# Dynein Light Chain and an Antibody Fv: Variants of the Heavy-Chain and Light-Chain Loops

The target is a dynein light chain.

Target sequence: MGSSTDRTVTVKSVDMSQEMQSDALEITNRAVEQFTMEKDIAAQIKREFDKKFQPTWHCIVGKSFGSYVTHETRHFIYFYIGNLAVLLFKSG

Starting antibody Fv, heavy chain then light chain, each numbered sequentially from its own first residue: VH: QVQLQQSGPDVVRPGVSVKISCKGSGYTFNKLNIHWVKQSHAKSLEWIGVILIAKDETKYNQKFKGKAAITVDKSSSTAYLELARLTSEDSAIYYCASSYGYSAMEYWGQGTSVTVSS VL: DIVLTQSPATLSVTPGDSVSLSCRASQTVELMLHWYQQKSHESPRLLIKYASLLASGIPSRFSGSGSGTDFTLSINSVETEDFGMYFCQQNYSSPLTFGAGTKLELK

Backbone model:
Amino acid sequence: MGSSTDRTVTVKSVDMSQEMQSDALEITNRAVEQFTMEKDIAAQIKREFDKKFQPTWHCIVGKSFGSYVTHETRHFIYFYIGNLAVLLFKSG
Amino acid sequence: QVQLQQSGPDVVRPGVSVKISCKGSGYTFNKLNIHWVKQSHAKSLEWIGVILIAKDETKYNQKFKGKAAITVDKSSSTAYLELARLTSEDSAIYYCASSYGYSAMEYWGQGTSVTVSS
Amino acid sequence: DIVLTQSPATLSVTPGDSVSLSCRASQTVELMLHWYQQKSHESPRLLIKYASLLASGIPSRFSGSGSGTDFTLSINSVETEDFGMYFCQQNYSSPLTFGAGTKLELK
Repeated sequence: MGSSTDRTVTVKSVDMSQEMQSDALEITNRAVEQFTMEKDIAAQIKREFDKKFQPTWHCIVGKSFGSYVTHETRHFIYFYIGNLAVLLFKSG
Repeated sequence: QVQLQQSGPDVVRPGVSVKISCKGSGYTFNKLNIHWVKQSHAKSLEWIGVILIAKDETKYNQKFKGKAAITVDKSSSTAYLELARLTSEDSAIYYCASSYGYSAMEYWGQGTSVTVSS
Repeated sequence: DIVLTQSPATLSVTPGDSVSLSCRASQTVELMLHWYQQKSHESPRLLIKYASLLASGIPSRFSGSGSGTDFTLSINSVETEDFGMYFCQQNYSSPLTFGAGTKLELK
């Protein structure tokens, strides 16, 4: 299925305001174009969210992972950009 | 800040080709995606395609395959749009625009008018 | 191809009015919908990214909302410099497509 290779965004699970979701998409898109390593992408997303929306955010980026987390109400998004899964949430 | 400077207007005869340039300023040019957009006199905007400069990958609107060729010269920070076998339907203003990834087109060139006259 | 239908085609207003411009997609584009302004004899200018994120340097009287297929650009208290064309654009699916635009003009 990689033949389309278009970078599209698919939100899988969300508990987050629309405005904050738009910021997550913008920040993630910039991070994916700036960095190649998943850890660096995650770090950049986390740093930008801590700066804009106050600590403490956590971000996981990868092609395949399981997760089980507790998050603050209205501060969770799990989405794909292309093949890349992004989990972003505030806890803490 | 990204600035995109396009080449000047062209008046050409049917059947020939034209090559439009889009020179970027700023040291991040090679990380950009450069889009080309056609605007006809009906004011409609049509996406022609994009070059993903860092990946050396080009994608086209199928409507413009065989008509348009998008290239880049990384050393001069310049993207190009070549339009082949021009007809009067190709008369339009052509814009280049930049994005990071497949985000919005944040910065636009000033436009290049192409007029095809017999 | 995803078709974006903008309405109305023309909106005649007096400065100080508040207005809403509609963009409807033929299929879902989720939040991948952007808005541009084009004044006479100028290049398009990005206003709104991802349905609701205001682009850098854009006045706060502009706002956007919607997701999926129905999107709205709102201008609170139109100013004289706001007259011109407004386009929506999706990048959810290739090819990228634009709406035909809404012309905002002086009544």

All structures and outcomes below are computed, not measured: they come from a model's own assessment of each predicted interface, and whether any of these designs binds in reality is unknown.

## Light-chain serine 94 to leucine

Changing light-chain serine 94 to leucine, in the third light-chain loop (CDR-L3), was predicted to make almost no difference relative to the template, the best design so far, which here was the starting antibody. The template was kept. Ser94 had only grazed target Asp6, whereas Leu94 lay against that residue and formed a backbone-to-backbone hydrogen bond with it. Nearby, light-chain Tyr50 gained a hydrogen bond to target Asn29 and light-chain Tyr92 a backbone one with target Thr8, while heavy-chain Tyr100 lost its backbone hydrogen bond to Asn29. A plausible reading is that a nonpolar side chain gains little beside a charged aspartate.

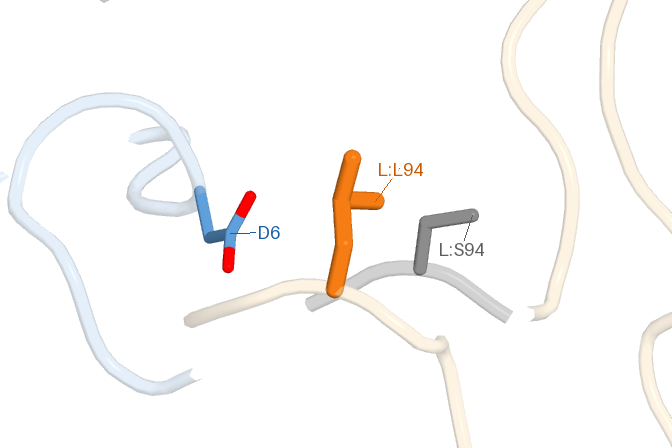
Light-chain serine 94 to leucine beside target Asp6, with the old side chain in gray, the new one in orange and the target residue in blue. These views use one predicted model apiece and draw its polar contacts as dashes; only those that persist from model to model count as bonds in the text.

## Heavy-chain tyrosine 102 to phenylalanine, with light-chain leucine 31 to serine

This variant joined heavy-chain tyrosine 102 to phenylalanine, in CDR-H3, with light-chain leucine 31 to serine, in CDR-L1. It came out far behind the template in the prediction, and neither edit was kept. In the template, Tyr102 rested against target Asp6 and Arg7, and Leu31 lay against target Gln18 and Leu25. The model could not settle on a reliable placement for the variant, so its new contacts cannot be read. Serine is smaller and more polar than leucine, which may have cost nonpolar contact with Leu25, but the pair does not show which edit did the harm.

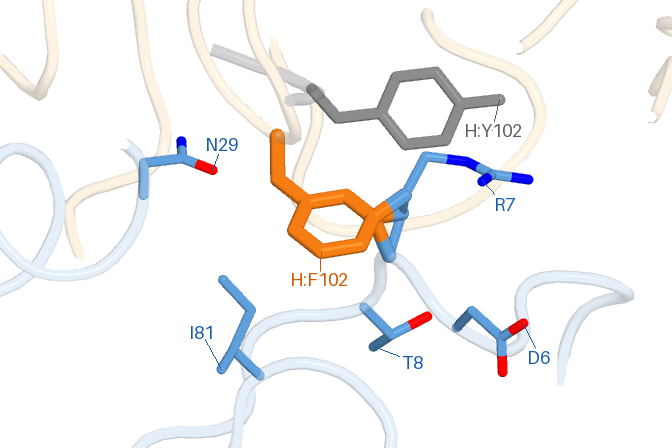
Heavy-chain tyrosine 102 to phenylalanine, shown with target Asp6, Arg7, Thr8, Asn29 and Ile81.

## Heavy-chain lysine 59 to arginine

Heavy-chain lysine 59 to arginine, in CDR-H2, was expected to leave binding about where it was, and the template stayed the same. Lys59 had formed a salt bridge with target Asp6. Arg59 kept the positive charge but made only light contact with Asp6 and its neighbors Ser3 and Thr5. Since the salt bridge vanished without a clear penalty, it probably contributed little to the predicted binding.

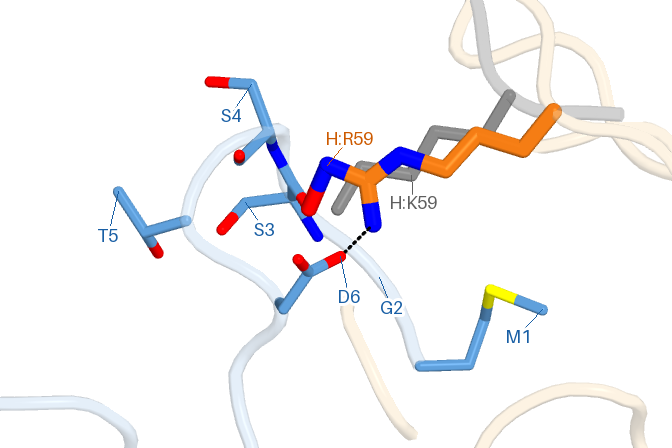
Heavy-chain lysine 59 to arginine near target Met1, Gly2, Ser3, Ser4, Thr5 and Asp6.

## Light-chain serine 52 to histidine

The variant with light-chain serine 52 to histidine, in CDR-L2, came out far ahead in the prediction and became the new template. Ser52 had made a hydrogen bond to target Ser22. His52 gave that up, but lay across Gln18, Glu19 and Ser22 on the same target helix. Around it, light-chain Leu53 now also touched target Ser22 and Asp23, and light-chain Ser67 bonded to Gln18 in place of the backbone of light-chain Gly66. Light-chain Lys49 no longer sat close to the like-charged target Arg30. The likely advantage is size: histidine can cover more of the helix than serine can.

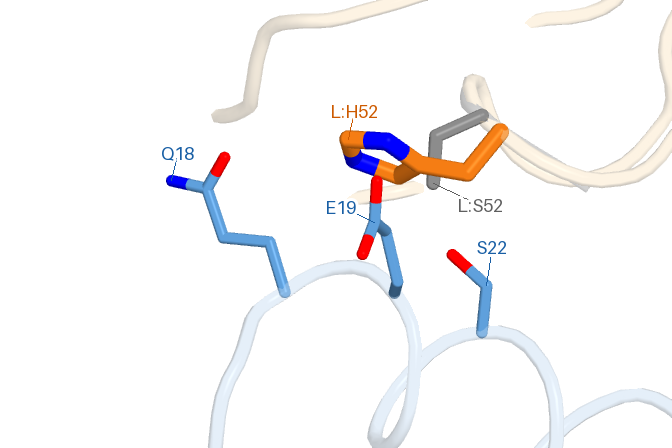
Light-chain serine 52 to histidine over target Gln18, Glu19 and Ser22.

## Light-chain leucine 31 to alanine

Light-chain leucine 31 to alanine was expected to hurt binding badly, so the template kept its leucine. There, Leu31 filled space against target Gln21 and Leu25. Ala31 only brushed Ser22 and Leu25. The hydrogen bond from light-chain Ser67 to Gln18 also disappeared, and light-chain Lys49 came back near target Arg30, where the two positive charges repel. Because this edit was made alone, the loss can be tied to position 31, probably through the nonpolar bulk that alanine lacks.

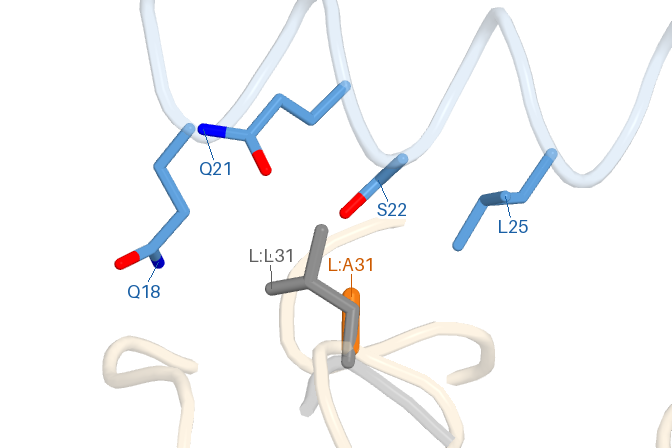
Light-chain leucine 31 to alanine, with target Gln18, Gln21, Ser22 and Leu25.

## Heavy-chain serine 103 to arginine, with light-chain tyrosine 50 to asparagine

Heavy-chain serine 103 to arginine, in CDR-H3, and light-chain tyrosine 50 to asparagine, in CDR-L2, were made together. The variant fell far behind the template in the prediction, and both edits were dropped. Ser103 had been a minor neighbor of target Glu26 and Asn29. Tyr50 had done much more, lying against Ser22, Leu25 and Glu26 while its backbone hydrogen-bonded to Ser22. No dependable arrangement was predicted for the variant. Asparagine lacks tyrosine's broad aromatic ring, which may be part of the problem, though the bulky, charged arginine could equally be to blame.

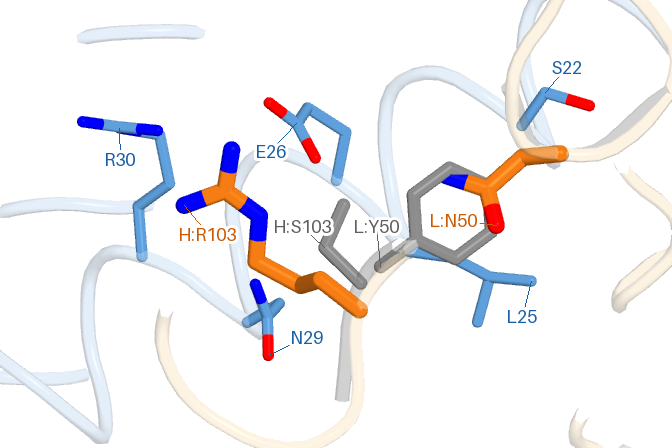
Light-chain tyrosine 50 to asparagine and heavy-chain serine 103 to arginine, laid onto the earlier design's pose, with target Ser22, Leu25, Glu26, Asn29 and Arg30.

## Heavy-chain glycine 101 to histidine, with heavy-chain tyrosine 102 to isoleucine

Two neighboring CDR-H3 edits, heavy-chain glycine 101 to histidine and heavy-chain tyrosine 102 to isoleucine, were combined. Together they were expected to help, by a plain margin, and both entered the template. Gly101 had touched target Asn29 and Glu33 only lightly; His101 hydrogen-bonded to Asn29 and lay against Val32 and Ile81. Tyr102 had leaned on Arg7 and hydrogen-bonded to its backbone. Ile102 instead met Thr8, Asn29 and Ile81, and kept the loop's backbone hydrogen bond to Asn29. The antibody also shifted on the target, bringing light-chain Tyr92 into contact with Arg7. Isoleucine's nonpolar side chain plausibly suits Ile81, but the gain belongs to the pair.

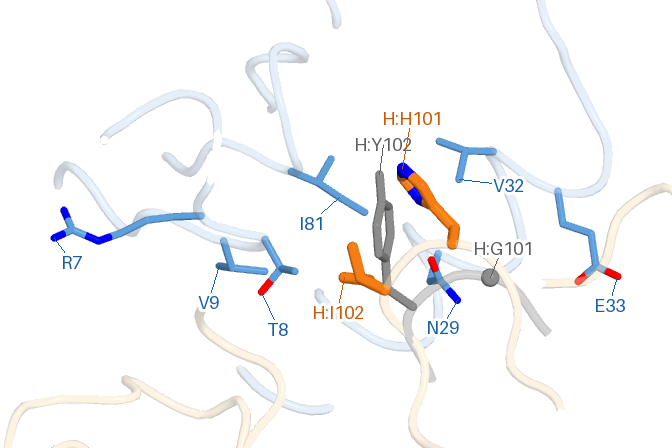
Heavy-chain tyrosine 102 to isoleucine and glycine 101 to histidine, with target Arg7, Thr8, Val9, Asn29, Val32, Glu33 and Ile81.

## Light-chain leucine 53 to proline

Light-chain leucine 53 to proline, in CDR-L2, came out far behind in the prediction, and the template was left unchanged. Leu53 had rested against target Ser22, Asp23 and Glu26; Pro53 kept Ser22 and Glu26 but lost Asp23. Losses also appeared farther away, at the hydrogen bond from heavy-chain His101 to Asn29 and at light-chain Glu30's contacts with target Val11. Proline stiffens the backbone, which may have disturbed the loop more than the modest local change suggests.

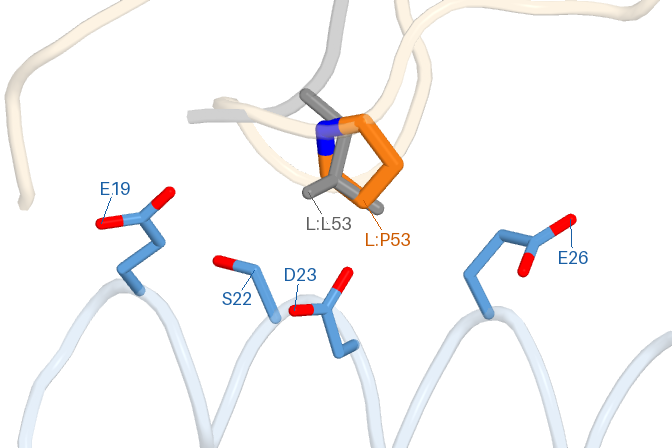
Light-chain leucine 53 to proline, with target Glu19, Ser22, Asp23 and Glu26.

## Light-chain histidine 52 to alanine

Trimming light-chain histidine 52 to alanine was expected to hurt binding severely, and the histidine was retained. His52 had covered target Gln18, Glu19 and Ser22, whereas Ala52 reached only Gln18. The antibody's position shifted as well: heavy-chain His101 lost its hydrogen bond to Asn29 and its contact with Ile81, while heavy-chain Ile102 moved from Thr8 to Arg7. The small alanine probably left too much of the helix uncovered, in keeping with the gain seen when histidine replaced serine here.

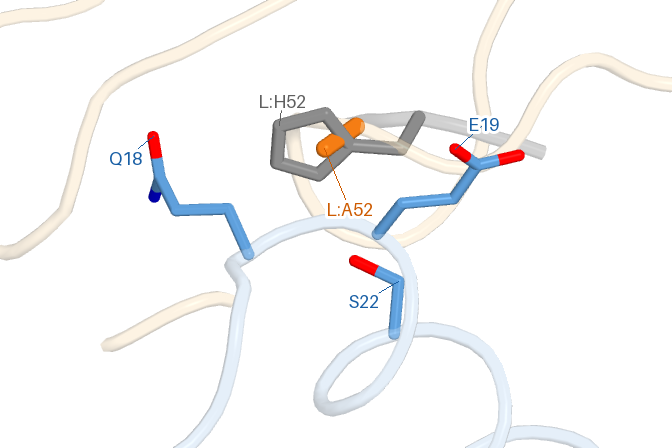
Light-chain histidine 52 to alanine, with target Gln18, Glu19 and Ser22.

## Heavy-chain histidine 101 to glycine, with light-chain leucine 96 to aspartate

This variant returned heavy-chain histidine 101 to glycine, the starting residue, and changed light-chain leucine 96 to aspartate, in CDR-L3. It came out plainly ahead in the prediction, and both edits were carried forward. The glycine gave up His101's hydrogen bond to target Asn29 and its contacts with Val32 and Ile81. Leu96 had made no lasting contact with the target, but Asp96 formed a hydrogen bond to Ser4. Heavy-chain Trp47 also reached Ser4, and heavy-chain Leu52 reached Asp6. A polar aspartate can pair with a serine in a way leucine's side chain cannot, which may explain part of the gain, although the two edits were never separated.

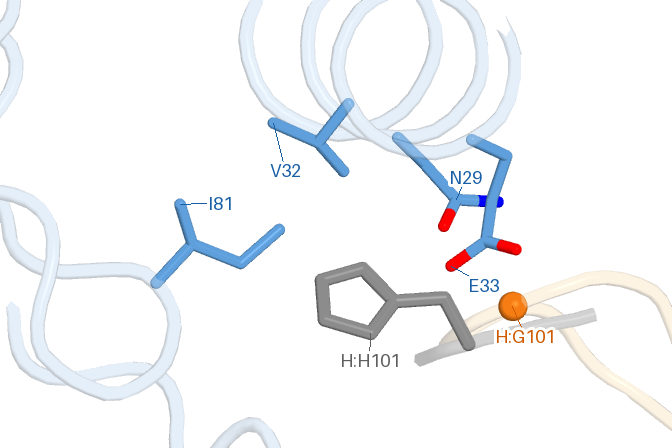
Heavy-chain histidine 101 to glycine, with target Asn29, Val32, Glu33 and Ile81.

## Light-chain leucine 31 to glutamate, with light-chain tyrosine 50 to asparagine

Light-chain leucine 31 to glutamate and light-chain tyrosine 50 to asparagine were tested as a pair. The variant was expected to bind far worse, and the template did not change. Leu31 had sat against target Gln21 and Leu25, and Tyr50 against Ser22, Leu25 and Glu26, with a backbone hydrogen bond to Ser22. Again the model gave no trustworthy placement. Both edits swap a largely nonpolar surface for a more polar one near Leu25, a likely handicap, but their shares cannot be told apart.

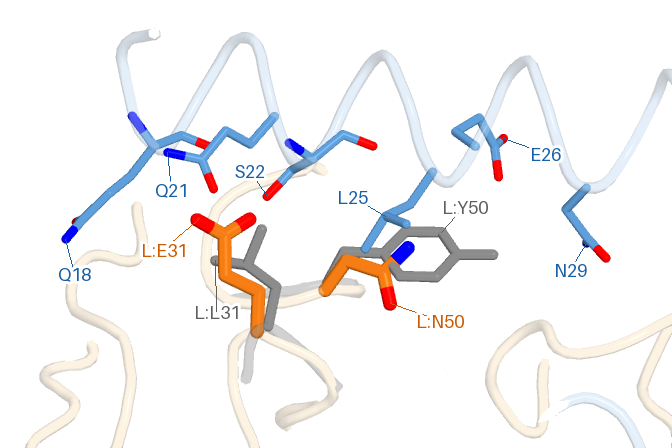
Light-chain tyrosine 50 to asparagine and leucine 31 to glutamate, laid onto the earlier design's pose, with target Gln18, Gln21, Ser22, Leu25, Glu26 and Asn29.

## Light-chain leucine 31 to isoleucine, with light-chain leucine 53 to proline

The variant pairing light-chain leucine 31 to isoleucine with light-chain leucine 53 to proline trailed the template by a large margin in the prediction and was set aside. Ile31 kept the contacts with target Gln21 and Leu25 and added Ser22. Pro53 held on to Ser22 but lost Asp23 and Glu26. Across the interface, heavy-chain Lys59 lost its salt bridge with Asp6. The proline is the likelier culprit, since it also fared badly alone, but a cost from isoleucine cannot be excluded.

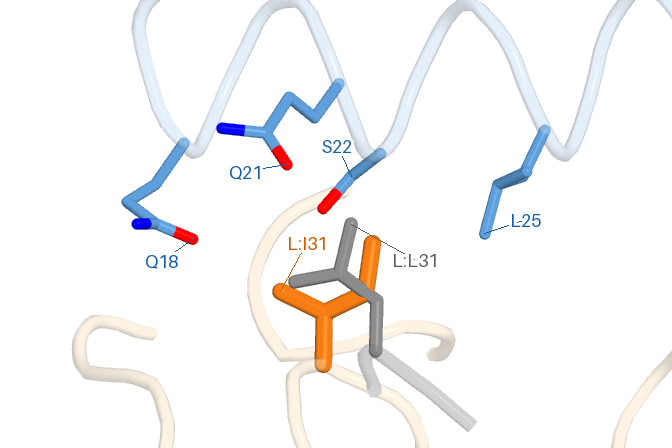
Light-chain leucine 31 to isoleucine, with target Gln18, Gln21, Ser22 and Leu25.

## Heavy-chain isoleucine 102 to leucine, with light-chain methionine 32 to leucine

Heavy-chain isoleucine 102 to leucine and light-chain methionine 32 to leucine, in CDR-L1, were introduced together. The result was plainly behind the template in the prediction, so neither was adopted. Leu102 still met target Thr5, Arg7 and Ile81 and kept the backbone hydrogen bond to Asn29, losing only its side-chain contact there. Leu32 touched Val9 just as Met32 had. Heavy-chain Leu52 let go of Asp6. These small changes do not fully explain the drop.

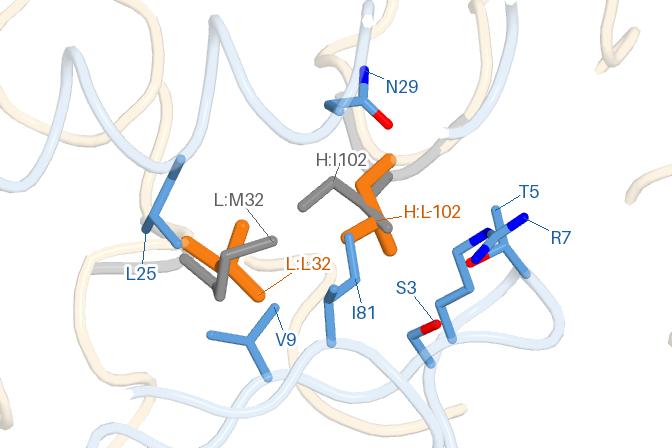
Heavy-chain isoleucine 102 to leucine and light-chain methionine 32 to leucine, with target Ser3, Thr5, Arg7, Val9, Leu25, Asn29 and Ile81.

## Heavy-chain tyrosine 100 to leucine, with light-chain tyrosine 92 to arginine

Heavy-chain tyrosine 100 to leucine, in CDR-H3, was joined to light-chain tyrosine 92 to arginine, in CDR-L3. The prediction put this variant level with the template, which was retained. Leu100 preserved both the contact with target Glu33 and the backbone hydrogen bond to Asn29. Tyr92 had only skimmed the target's first strand; Arg92 lay against Thr8 and hydrogen-bonded to Thr10 and to the backbone of Val9. Meanwhile, heavy-chain Trp47 and Leu52 lost their contacts with Ser4 and Asp6, so gains and losses may have balanced.

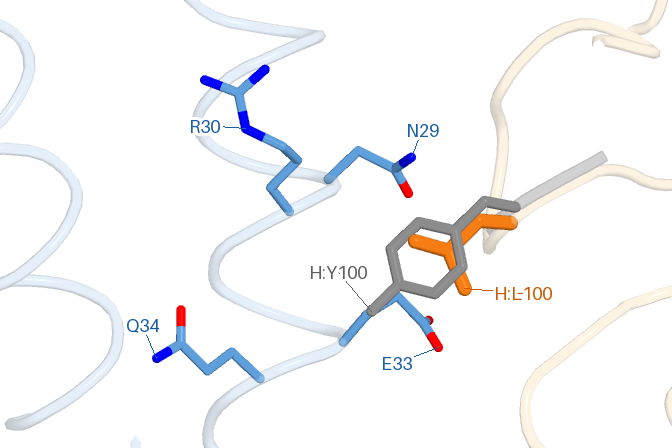
Heavy-chain tyrosine 100 to leucine, with target Asn29, Arg30, Glu33 and Gln34.

## Light-chain serine 94 to asparagine

Light-chain serine 94 to asparagine was also expected to be neutral, and the template stood. Both residues made a backbone-to-backbone hydrogen bond with target Gly2 and rested against Ser3. With the contacts unchanged, a level result is unsurprising.

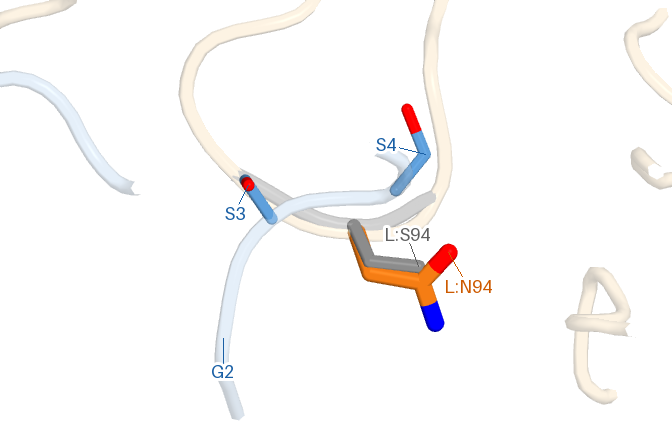
Light-chain serine 94 to asparagine, with target Gly2, Ser3 and Ser4.

## The resulting design

The overall best was therefore the template formed by the histidine 101 to glycine and leucine 96 to aspartate variant. It differs from the start at light-chain His52, heavy-chain Ile102 and light-chain Asp96, with heavy-chain Gly101 back in its original form, and it is predicted to bind far better than the starting antibody.

Final design, heavy chain then light chain: VH: QVQLQQSGPDVVRPGVSVKISCKGSGYTFNKLNIHWVKQSHAKSLEWIGVILIAKDETKYNQKFKGKAAITVDKSSSTAYLELARLTSEDSAIYYCASSYGISAMEYWGQGTSVTVSS VL: DIVLTQSPATLSVTPGDSVSLSCRASQTVELMLHWYQQKSHESPRLLIKYAHLLASGIPSRFSGSGSGTDFTLSINSVETEDFGMYFCQQNYSSPDTFGAGTKLELK

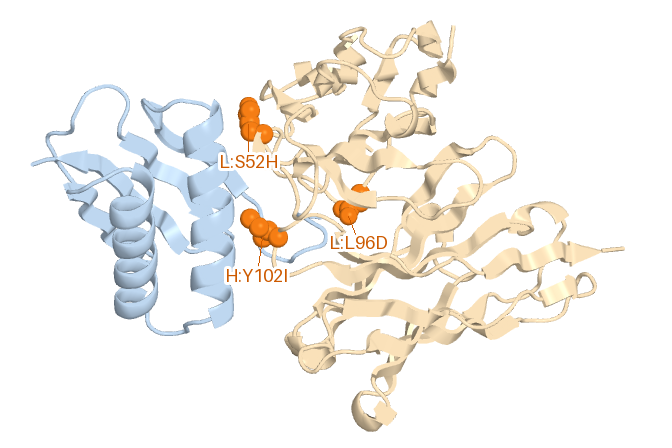
The whole final complex, with the target in pale blue, the antibody in pale orange and the side chains that differ from the start as orange spheres.

## What this target wants from a binder

The predictions favor a light chain that covers the target helix from Gln18 to Glu26. Light-chain position 52 carries the clearest lesson: histidine was far better than serine or alanine, which points to a side chain large enough to span Gln18, Glu19 and Ser22. Position 31 favors leucine. Alanine alone was costly, while serine, glutamate and isoleucine appeared only in poor pairs. Leucine also suits position 53, where proline should be avoided. Tyrosine at position 50 looks worth keeping, though asparagine was tested there only beside other edits.

On the heavy chain, position 102 seems to favor isoleucine, which meets target Ile81 and the strand near Arg7, but every edit there came with a partner. Glycine at 101 is adequate in the final setting, and histidine is not essential. Aspartate at light-chain position 96 is a promising partner for target Ser4, again without isolated proof.

Other positions look tolerant. Light-chain 94 accepted leucine or asparagine, and heavy-chain 59 accepted arginine, without a clear change. Heavy-chain 100 and light-chain 92 accepted their joint edits, though opposing effects could be hidden there. What the predictions most consistently disfavor is shrinking the side chains that cover the helix or placing proline in the loop beside it.